Substitutions in a minibinder against an archaeal 4-oxalocrotonate tautomerase-like domain-containing protein

Target sequence, which may be one domain of the protein: MPLVEVSVTKGALSPEDKVKMANDICDLLLKAIPGLRREAISVIFHEHPGENWVVGGVTVKELIERTKGKR

Starting binder sequence, 91 residues: MSEEEKKEEEEKEALAEELAEQAYAILRDLLVPKGVPYVLISIYVEDKDMKMKKSILQGVAEKFKENEKEFEPVLDVEPGKVSLLIRRKPN

Co-folded model of the target and the binder:
């Protein structure tokens, strides 16, 4: 039973975006695995506030702010 | 290798490329316009399906490297799991 986990920053995807992405992922897996049923596919979204995700010692919140202030 | 096995392998490779293009388009259209800095996609699969899933995610990574220079794709493969991290390059 396939499990797909998608981790993104909180607020990056609307509820509608998540459903669309999950359905598109399901469509892909159904093509890739003969005999797979859509009901056997789980797509779980993990949303992390930017301050809860740290990369190289810097929060994702700070990385986003640096990008906005970088001109 | 029999002619049937050769044809089956060619068909699987063609399918993997088609699905990689579709997967890339899904991720591009949802992530790039929104400026999402990090996406980690993990697929848990049985070993028999691993080759196809790895090929799909490798194709996605390749297309991101070619077309989306502000992002860095990282592919990771473990027993029973293949993951693709698509992250915005740090300063």
């Amino acid at each position: 039973m396939p499990l797909v986990e998608v981790s993104v920053t909180k607020g990056a995807l609307s509820p509608e975006d998540k459903v669309k992405m999950a359905n598109d992922i399901c469509d892909l897996l159904l093509k890739a695995i003969p005999g797979l049923r859509r009901e056997a596919i789980s797509v779980i979204f993990h949303e992390h506030p930017g301050e809860n995700w740290v990369v190289g010692g810097v929060t994702v919140k700070e990385l986003i702010e640096r990008t906005k202030g970088k001109r | 290798m029999s002619e049937e096995e050769k044809k089956e392998e060619e068909e699987k490779e063609a399918l993997a490329e088609e699905l990689a293009e579709q997967a890339y388009a899904i991720l591009r259209d949802l992530l790039v316009p929104k400026g999402v800095p990090y996406v980690l996609i993990s697929i848990y699969v049985e070993d028999k399906d691993m080759k196809m899933k790895k090929s799909i995610l490798q194709g996605v990574a390749e297309k991101f490297k070619e077309n989306e220079k502000e992002f860095e794709p990282v592919l990771d493969v473990e027993p029973g799991k293949v993951s693709l991290l698509i992250r915005r390059k740090p300063n």

The site centres on a target strand whose L3, E5 and S7 form backbone hydrogen bonds with Y44, S42 and L40 in the binder's first strand. The binder's first helix lies along the target helix carrying M21, D24, L28 and K31, and its second helix reaches target L29 and I33. Binder P37 and Y38 meet a largely hydrophobic patch of target W53, V55, V60, L63 and I64.

All structures and changes in binding described here come from computation, not measurement. Each mutant is built on the best design so far and compared with it, and substitutions always refer to the binder.

1. Problem: What does I41K, in the first strand, do? Solution: Computed binding goes down, and I41 stays. The isoleucine rests against target V6, whereas the mutant cannot be placed reliably on the target. Burying a charge among hydrophobic side chains is the likely cost.

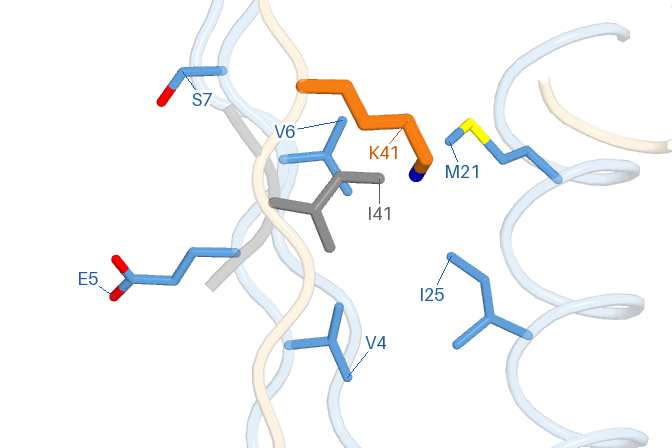
I41K is overlaid on the earlier design's pose, with the old side chain gray, the new one orange and target V4, E5, V6, S7, M21 and I25 blue. Each close-up shows one of several predicted models, with close polar atoms joined by dashes; the text follows the consensus of the predictions, so the two can differ.

2. Problem: How does L27Y+L31P, in the first helix, fare? Solution: It scores below the starting design and is dropped. Binder L27 only grazes target M21 and binder L31 has no consistent contact, yet the mutant's placement becomes uncertain. Proline may disrupt the helix, although this pair alone cannot show which substitution is responsible.

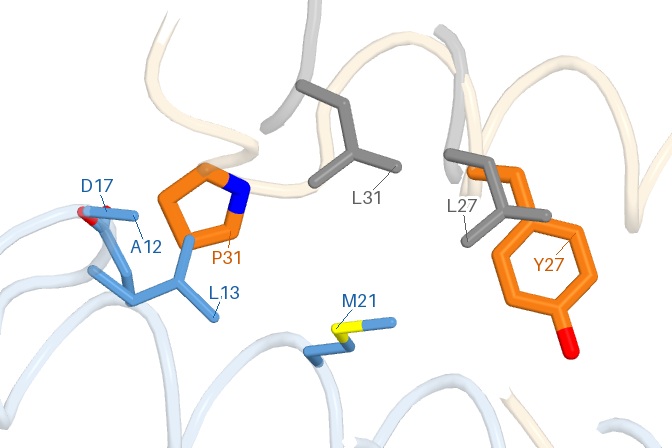
L27Y+L31P is overlaid on the earlier design's pose near target A12, L13, D17 and M21.

3. Problem: What follows from L40A in the first strand? Solution: The prediction is about the same, so leucine remains. Alanine preserves the backbone hydrogen bond to target S7, which needs no particular side chain, though binder P37 loses touch with target T9.

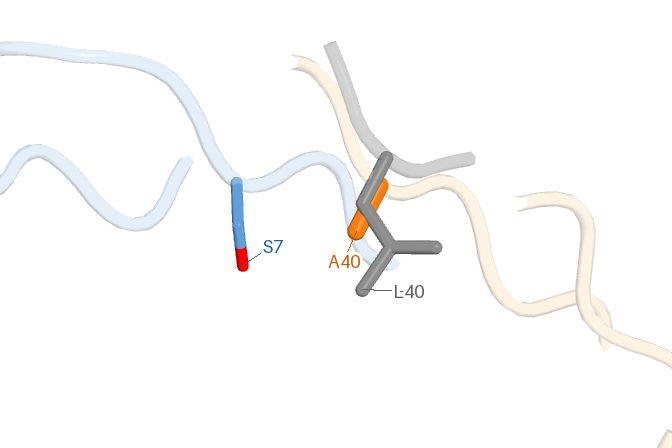
L40A is shown beside target S7.

4. Problem: How does I26V in the first helix compare? Solution: It comes out level in the prediction and is not kept. Isoleucine touches target D24 and L28, while the shorter valine reaches only D24, and binder P37 again leaves target T9. The lost contacts appear to contribute little.

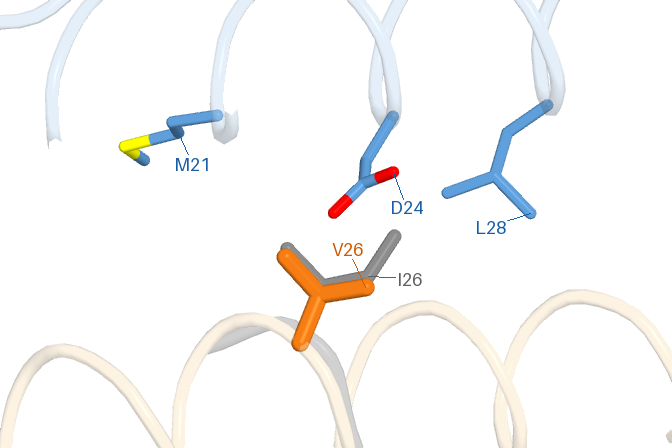
I26V is shown with target M21, D24 and L28.

5. Problem: What is the effect of N91Y at the binder's C-terminus? Solution: Computed binding hardly moves, and N91 stays. Asparagine lies against target K70, which tyrosine only brushes. A chain end may be too mobile to hold a ring in place.

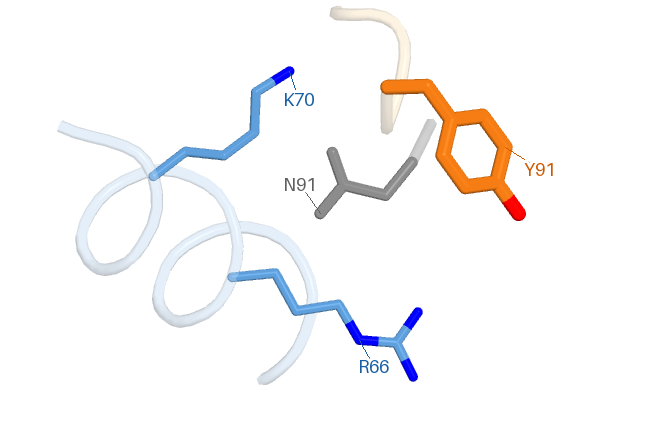
N91Y is shown near target R66 and K70.

6. Problem: What happens with L40I? Solution: The predicted effect is neutral, and leucine is retained. Isoleucine keeps the backbone bond to target S7 and adds contact with target W53, while binder P37 parts from target T9. Its branched shape suits strands but brings no evident advantage here.

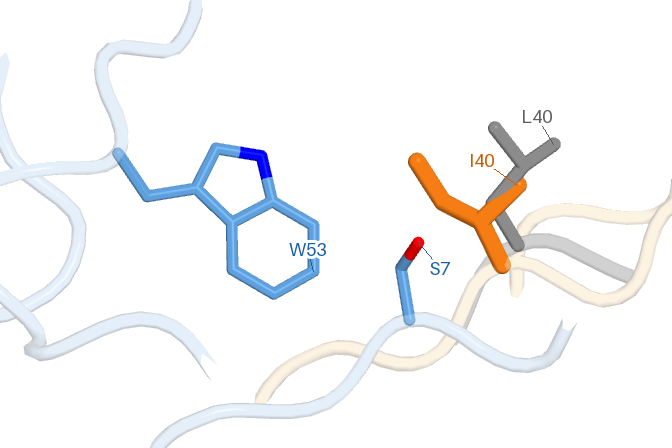
L40I is shown with target S7 and W53.

7. Problem: Where does Q22W, in the first helix, rank? Solution: It scores alongside the starting design and is set aside. Glutamine touches target L28 and hydrogen-bonds to target K31. Tryptophan gives up that bond but spreads over target D27, L28 and K31, possibly an even trade.

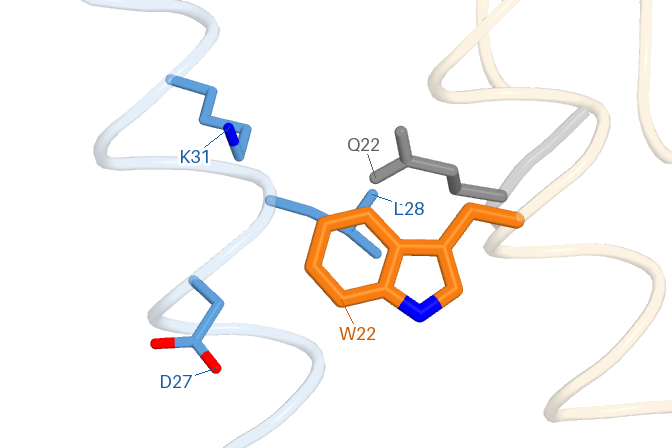
Q22W is shown with target D27, L28 and K31.

8. Problem: What does L27Y do by itself? Solution: The modelled interaction gets stronger, making this the best design so far. Leucine skims target M21 and tyrosine has no lasting target contact, so direct contacts do not explain the gain. The binder may settle differently: its I26 now meets target M21 and its R87 meets target V55, while its N91 leaves target K70. The result also points to L31P as the damaging part of mutant 2.

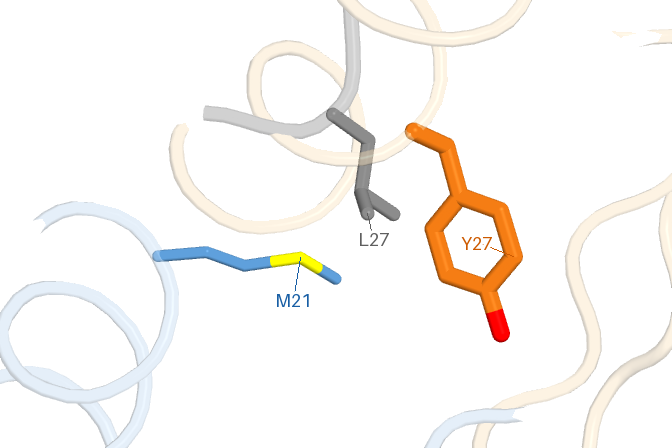
L27Y is shown near target M21.

9. Problem: How does Y38V in the first strand fare? Solution: It comes out far ahead in the prediction and is carried forward with L27Y. Tyrosine contacts target W53, V55, V60 and L63, and valine keeps only W53 and V60. However, binder L40 gains contact with target W53, binder L85 reaches target V55, and binder R87 hydrogen-bonds to that valine's backbone. A compact, strand-favoring residue plausibly lets its neighbours close in on the patch.

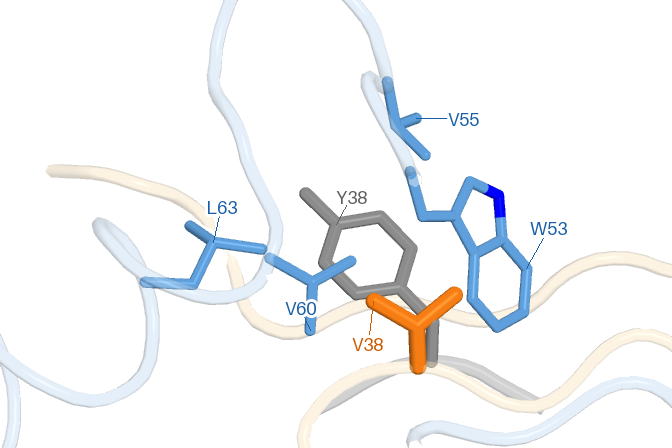
Y38V is shown with target W53, V55, V60 and L63.

10. Problem: What results from L30M+V39W, in the first helix and first strand? Solution: Computed binding goes down sharply, and neither is kept. Methionine adds target L13 and D17 to leucine's contact with M21, and tryptophan adds target V6 and M21 to valine's contact with V8. Yet despite other gains, binder V36, L40 and I41 lose their packing against target A12, S7 and M21, respectively. The bulky ring may wedge the strand out of position, but neither substitution is tested alone.

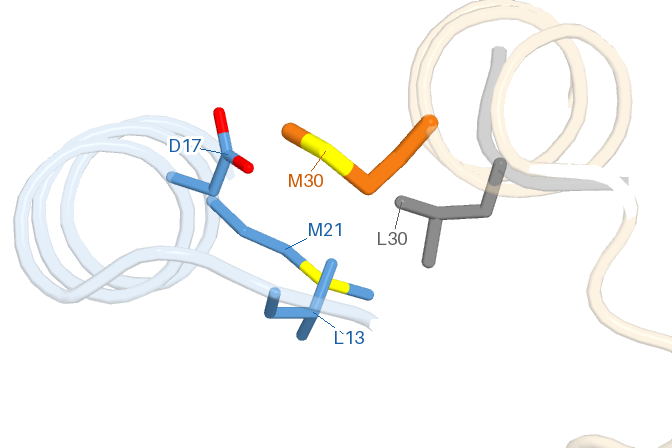
L30M is shown with target L13, D17 and M21.

11. Problem: What about V36D+K53I, in the loop before the first strand and in the second helix? Solution: The predicted effect is positive, and both join the best design so far. Valine touches target A12; aspartate keeps that contact and hydrogen-bonds to the backbone and side chain of target T9. Lysine lies against target L29 and I33, whereas isoleucine only skims L29 and A32. Among other shifts, binder M52 reaches target A32 and binder K34 loses its salt bridge to target D17. The new bonds or the removal of a charge from a hydrophobic surface could each help, and the pair does not separate them.

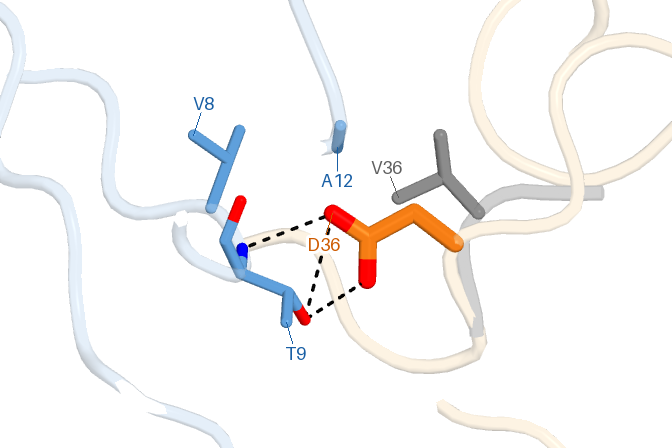
V36D is shown with target V8, T9 and A12.

12. Problem: How does L15W in the first helix compare? Solution: The modelled interaction holds steady, and L15 stays. Leucine scarcely reaches target K31, while tryptophan leans on it and hydrogen-bonds to its backbone. Contacts at this rim may be too exposed to water to add much.

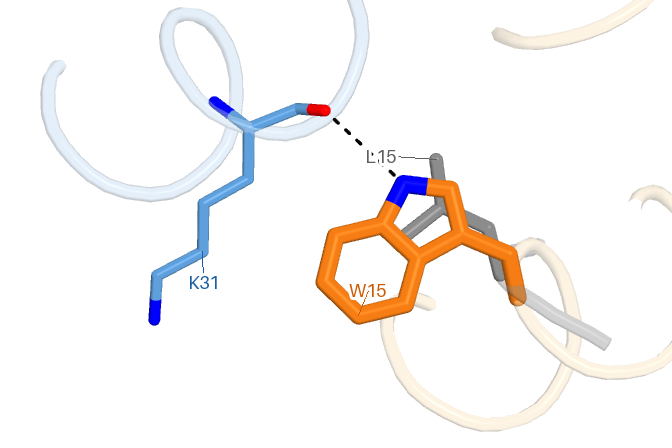
L15W is shown beside target K31.

13. Problem: What does D36Q do in the loop? Solution: It ties in the prediction, so aspartate is retained. Glutamine touches target A12 but loses the hydrogen bonds to target T9, while binder K34 regains its salt bridge with target D17. Those bonds seem either dispensable or offset by the bridge.

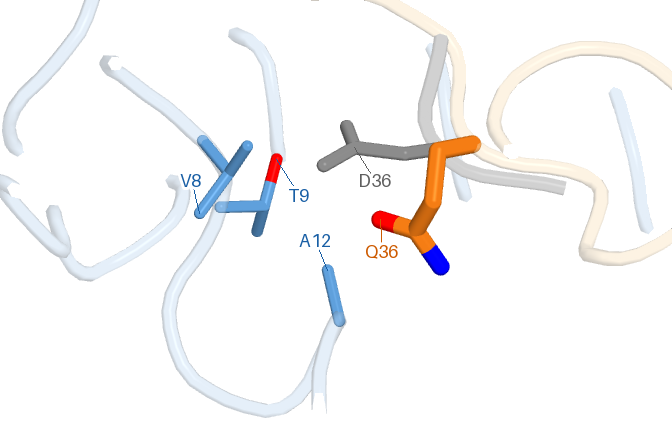
D36Q is shown with target V8, T9 and A12.

14. Problem: Where does I53M, in the second helix, rank? Solution: It scores about even with the best design so far and is not adopted. Methionine sits against target L29 and I33, where isoleucine makes little or no contact, but binder M52 loses target A32. Either uncharged, hydrophobic side chain appears acceptable.

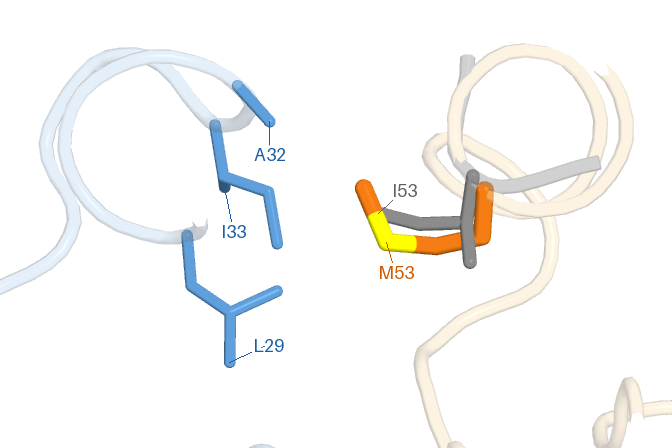
I53M is shown with target L29, A32 and I33.

15. Problem: What follows from D36L? Solution: Computed binding is essentially unchanged, and D36 stays. Leucine replaces the hydrogen bonds to target T9 with nonpolar contact across target V8 and A12, and the bridge from binder K34 to target D17 returns. Such tolerance at position 36 hints that K53I matters in mutant 11, without proving it.

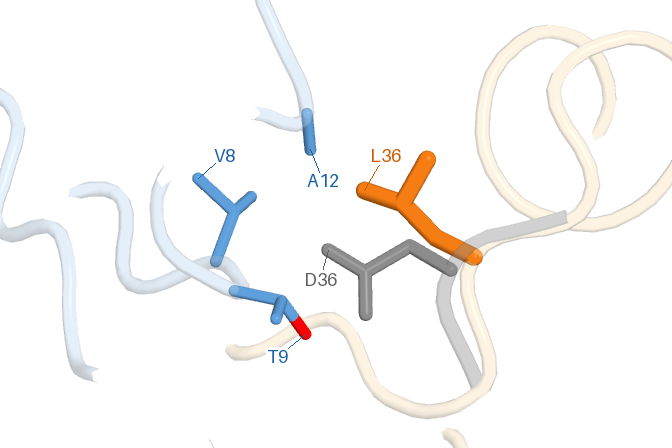
D36L is shown with target V8, T9 and A12.

16. Problem: How does L15Y fare? Solution: The predicted effect is negligible, and leucine remains. Like tryptophan, tyrosine turns a glancing contact with target K31 into a fuller one with a hydrogen bond to its backbone. Binder Q22 and A23 also meet target L28, but the added contacts bring no evident benefit.

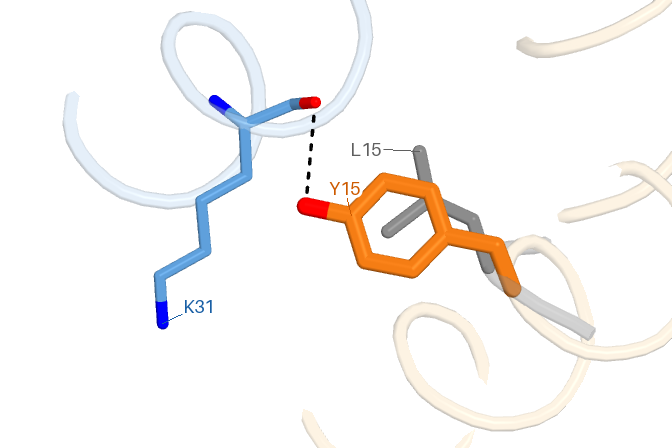
L15Y is shown beside target K31.

17. Problem: What is the effect of L85I in the third strand? Solution: The mutant comes out neither ahead nor behind in the prediction and is left out. Leucine lightly touches target W53 and V55, while isoleucine settles against V55 and binder R87 reaches target L63. These similar side chains probably serve the patch equally well.

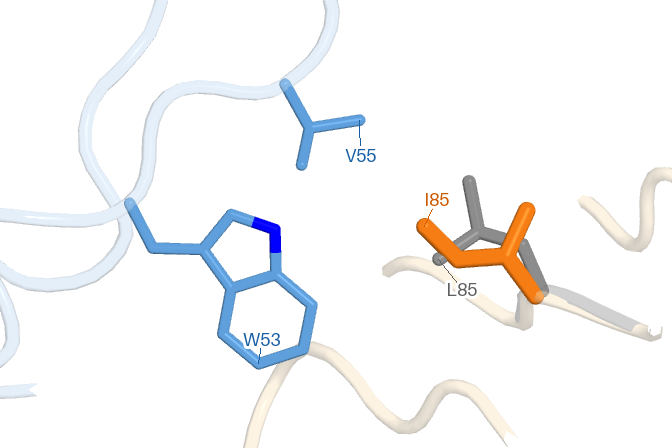
L85I is shown with target W53 and V55.

18. Problem: What happens with L40K? Solution: The modelled interaction is about as strong as before, and L40 stays. Lysine loses leucine's contact with target W53 but keeps the backbone bond to target S7. Together with L40A and L40I, this suggests that position 40 works mainly through its backbone.

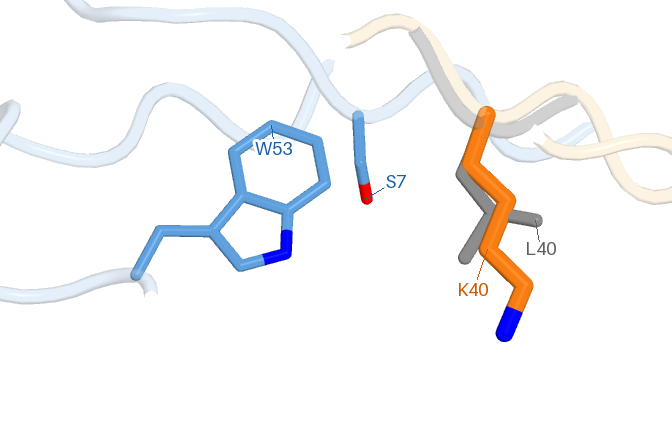
L40K is shown with target S7 and W53.

19. Problem: How does R87Q in the third strand compare? Solution: Computed binding stays level, and arginine is kept. Glutamine still touches target V55 but lacks arginine's hydrogen bond to its backbone. That bond alone is therefore unlikely to explain the large gain from Y38V.

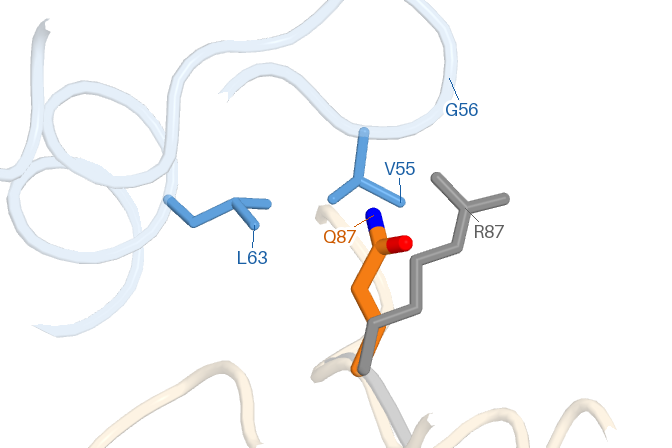
R87Q is shown with target V55, G56 and L63.

The best design overall is mutant 11, which carries L27Y+V36D+Y38V+K53I. It scores far above the starting design, and its interface is predicted with confidence.

Final binder sequence: MSEEEKKEEEEKEALAEELAEQAYAIYRDLLVPKGDPVVLISIYVEDKDMKMIKSILQGVAEKFKENEKEFEPVLDVEPGKVSLLIRRKPN

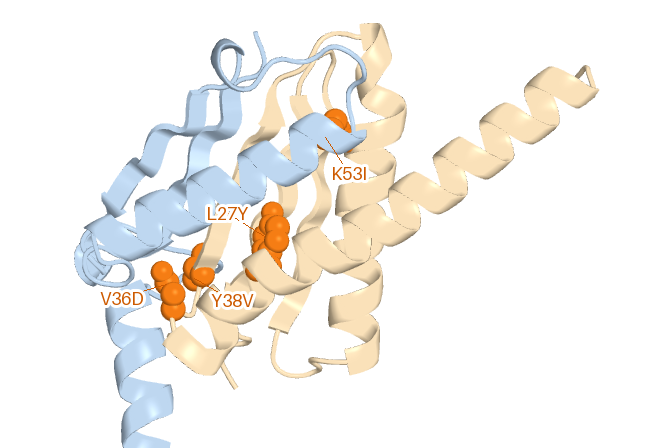
The whole final complex is shown with the target pale blue, the binder pale orange and the side chains that differ from the start as orange spheres.

Against this target, the predictions favor a binder strand that pairs through positions 40, 42 and 44 with target S7, E5 and L3, with hydrophobic I41 and I43 against target V6 and V4. Binder L19, I26 and L30 provide nonpolar cover along the target helix. The largest predicted gain comes from compact valine in place of tyrosine at binder position 38, facing target W53 and V60. Tyrosine at 27 also helps, apparently indirectly. Aspartate at 36 and isoleucine at 53 are favored as a pair, though glutamine or leucine at 36, or methionine at 53, does about as well.

The predictions disfavor lysine at binder position 41, the larger M30 and W39 together and, by inference, proline at 31 in the helix. They are largely indifferent to the substitutions tried at 15, 22, 26, 40, 85, 87 and 91. Overall, they favor side chains sized to fit around the paired strands over those that simply touch more of the target.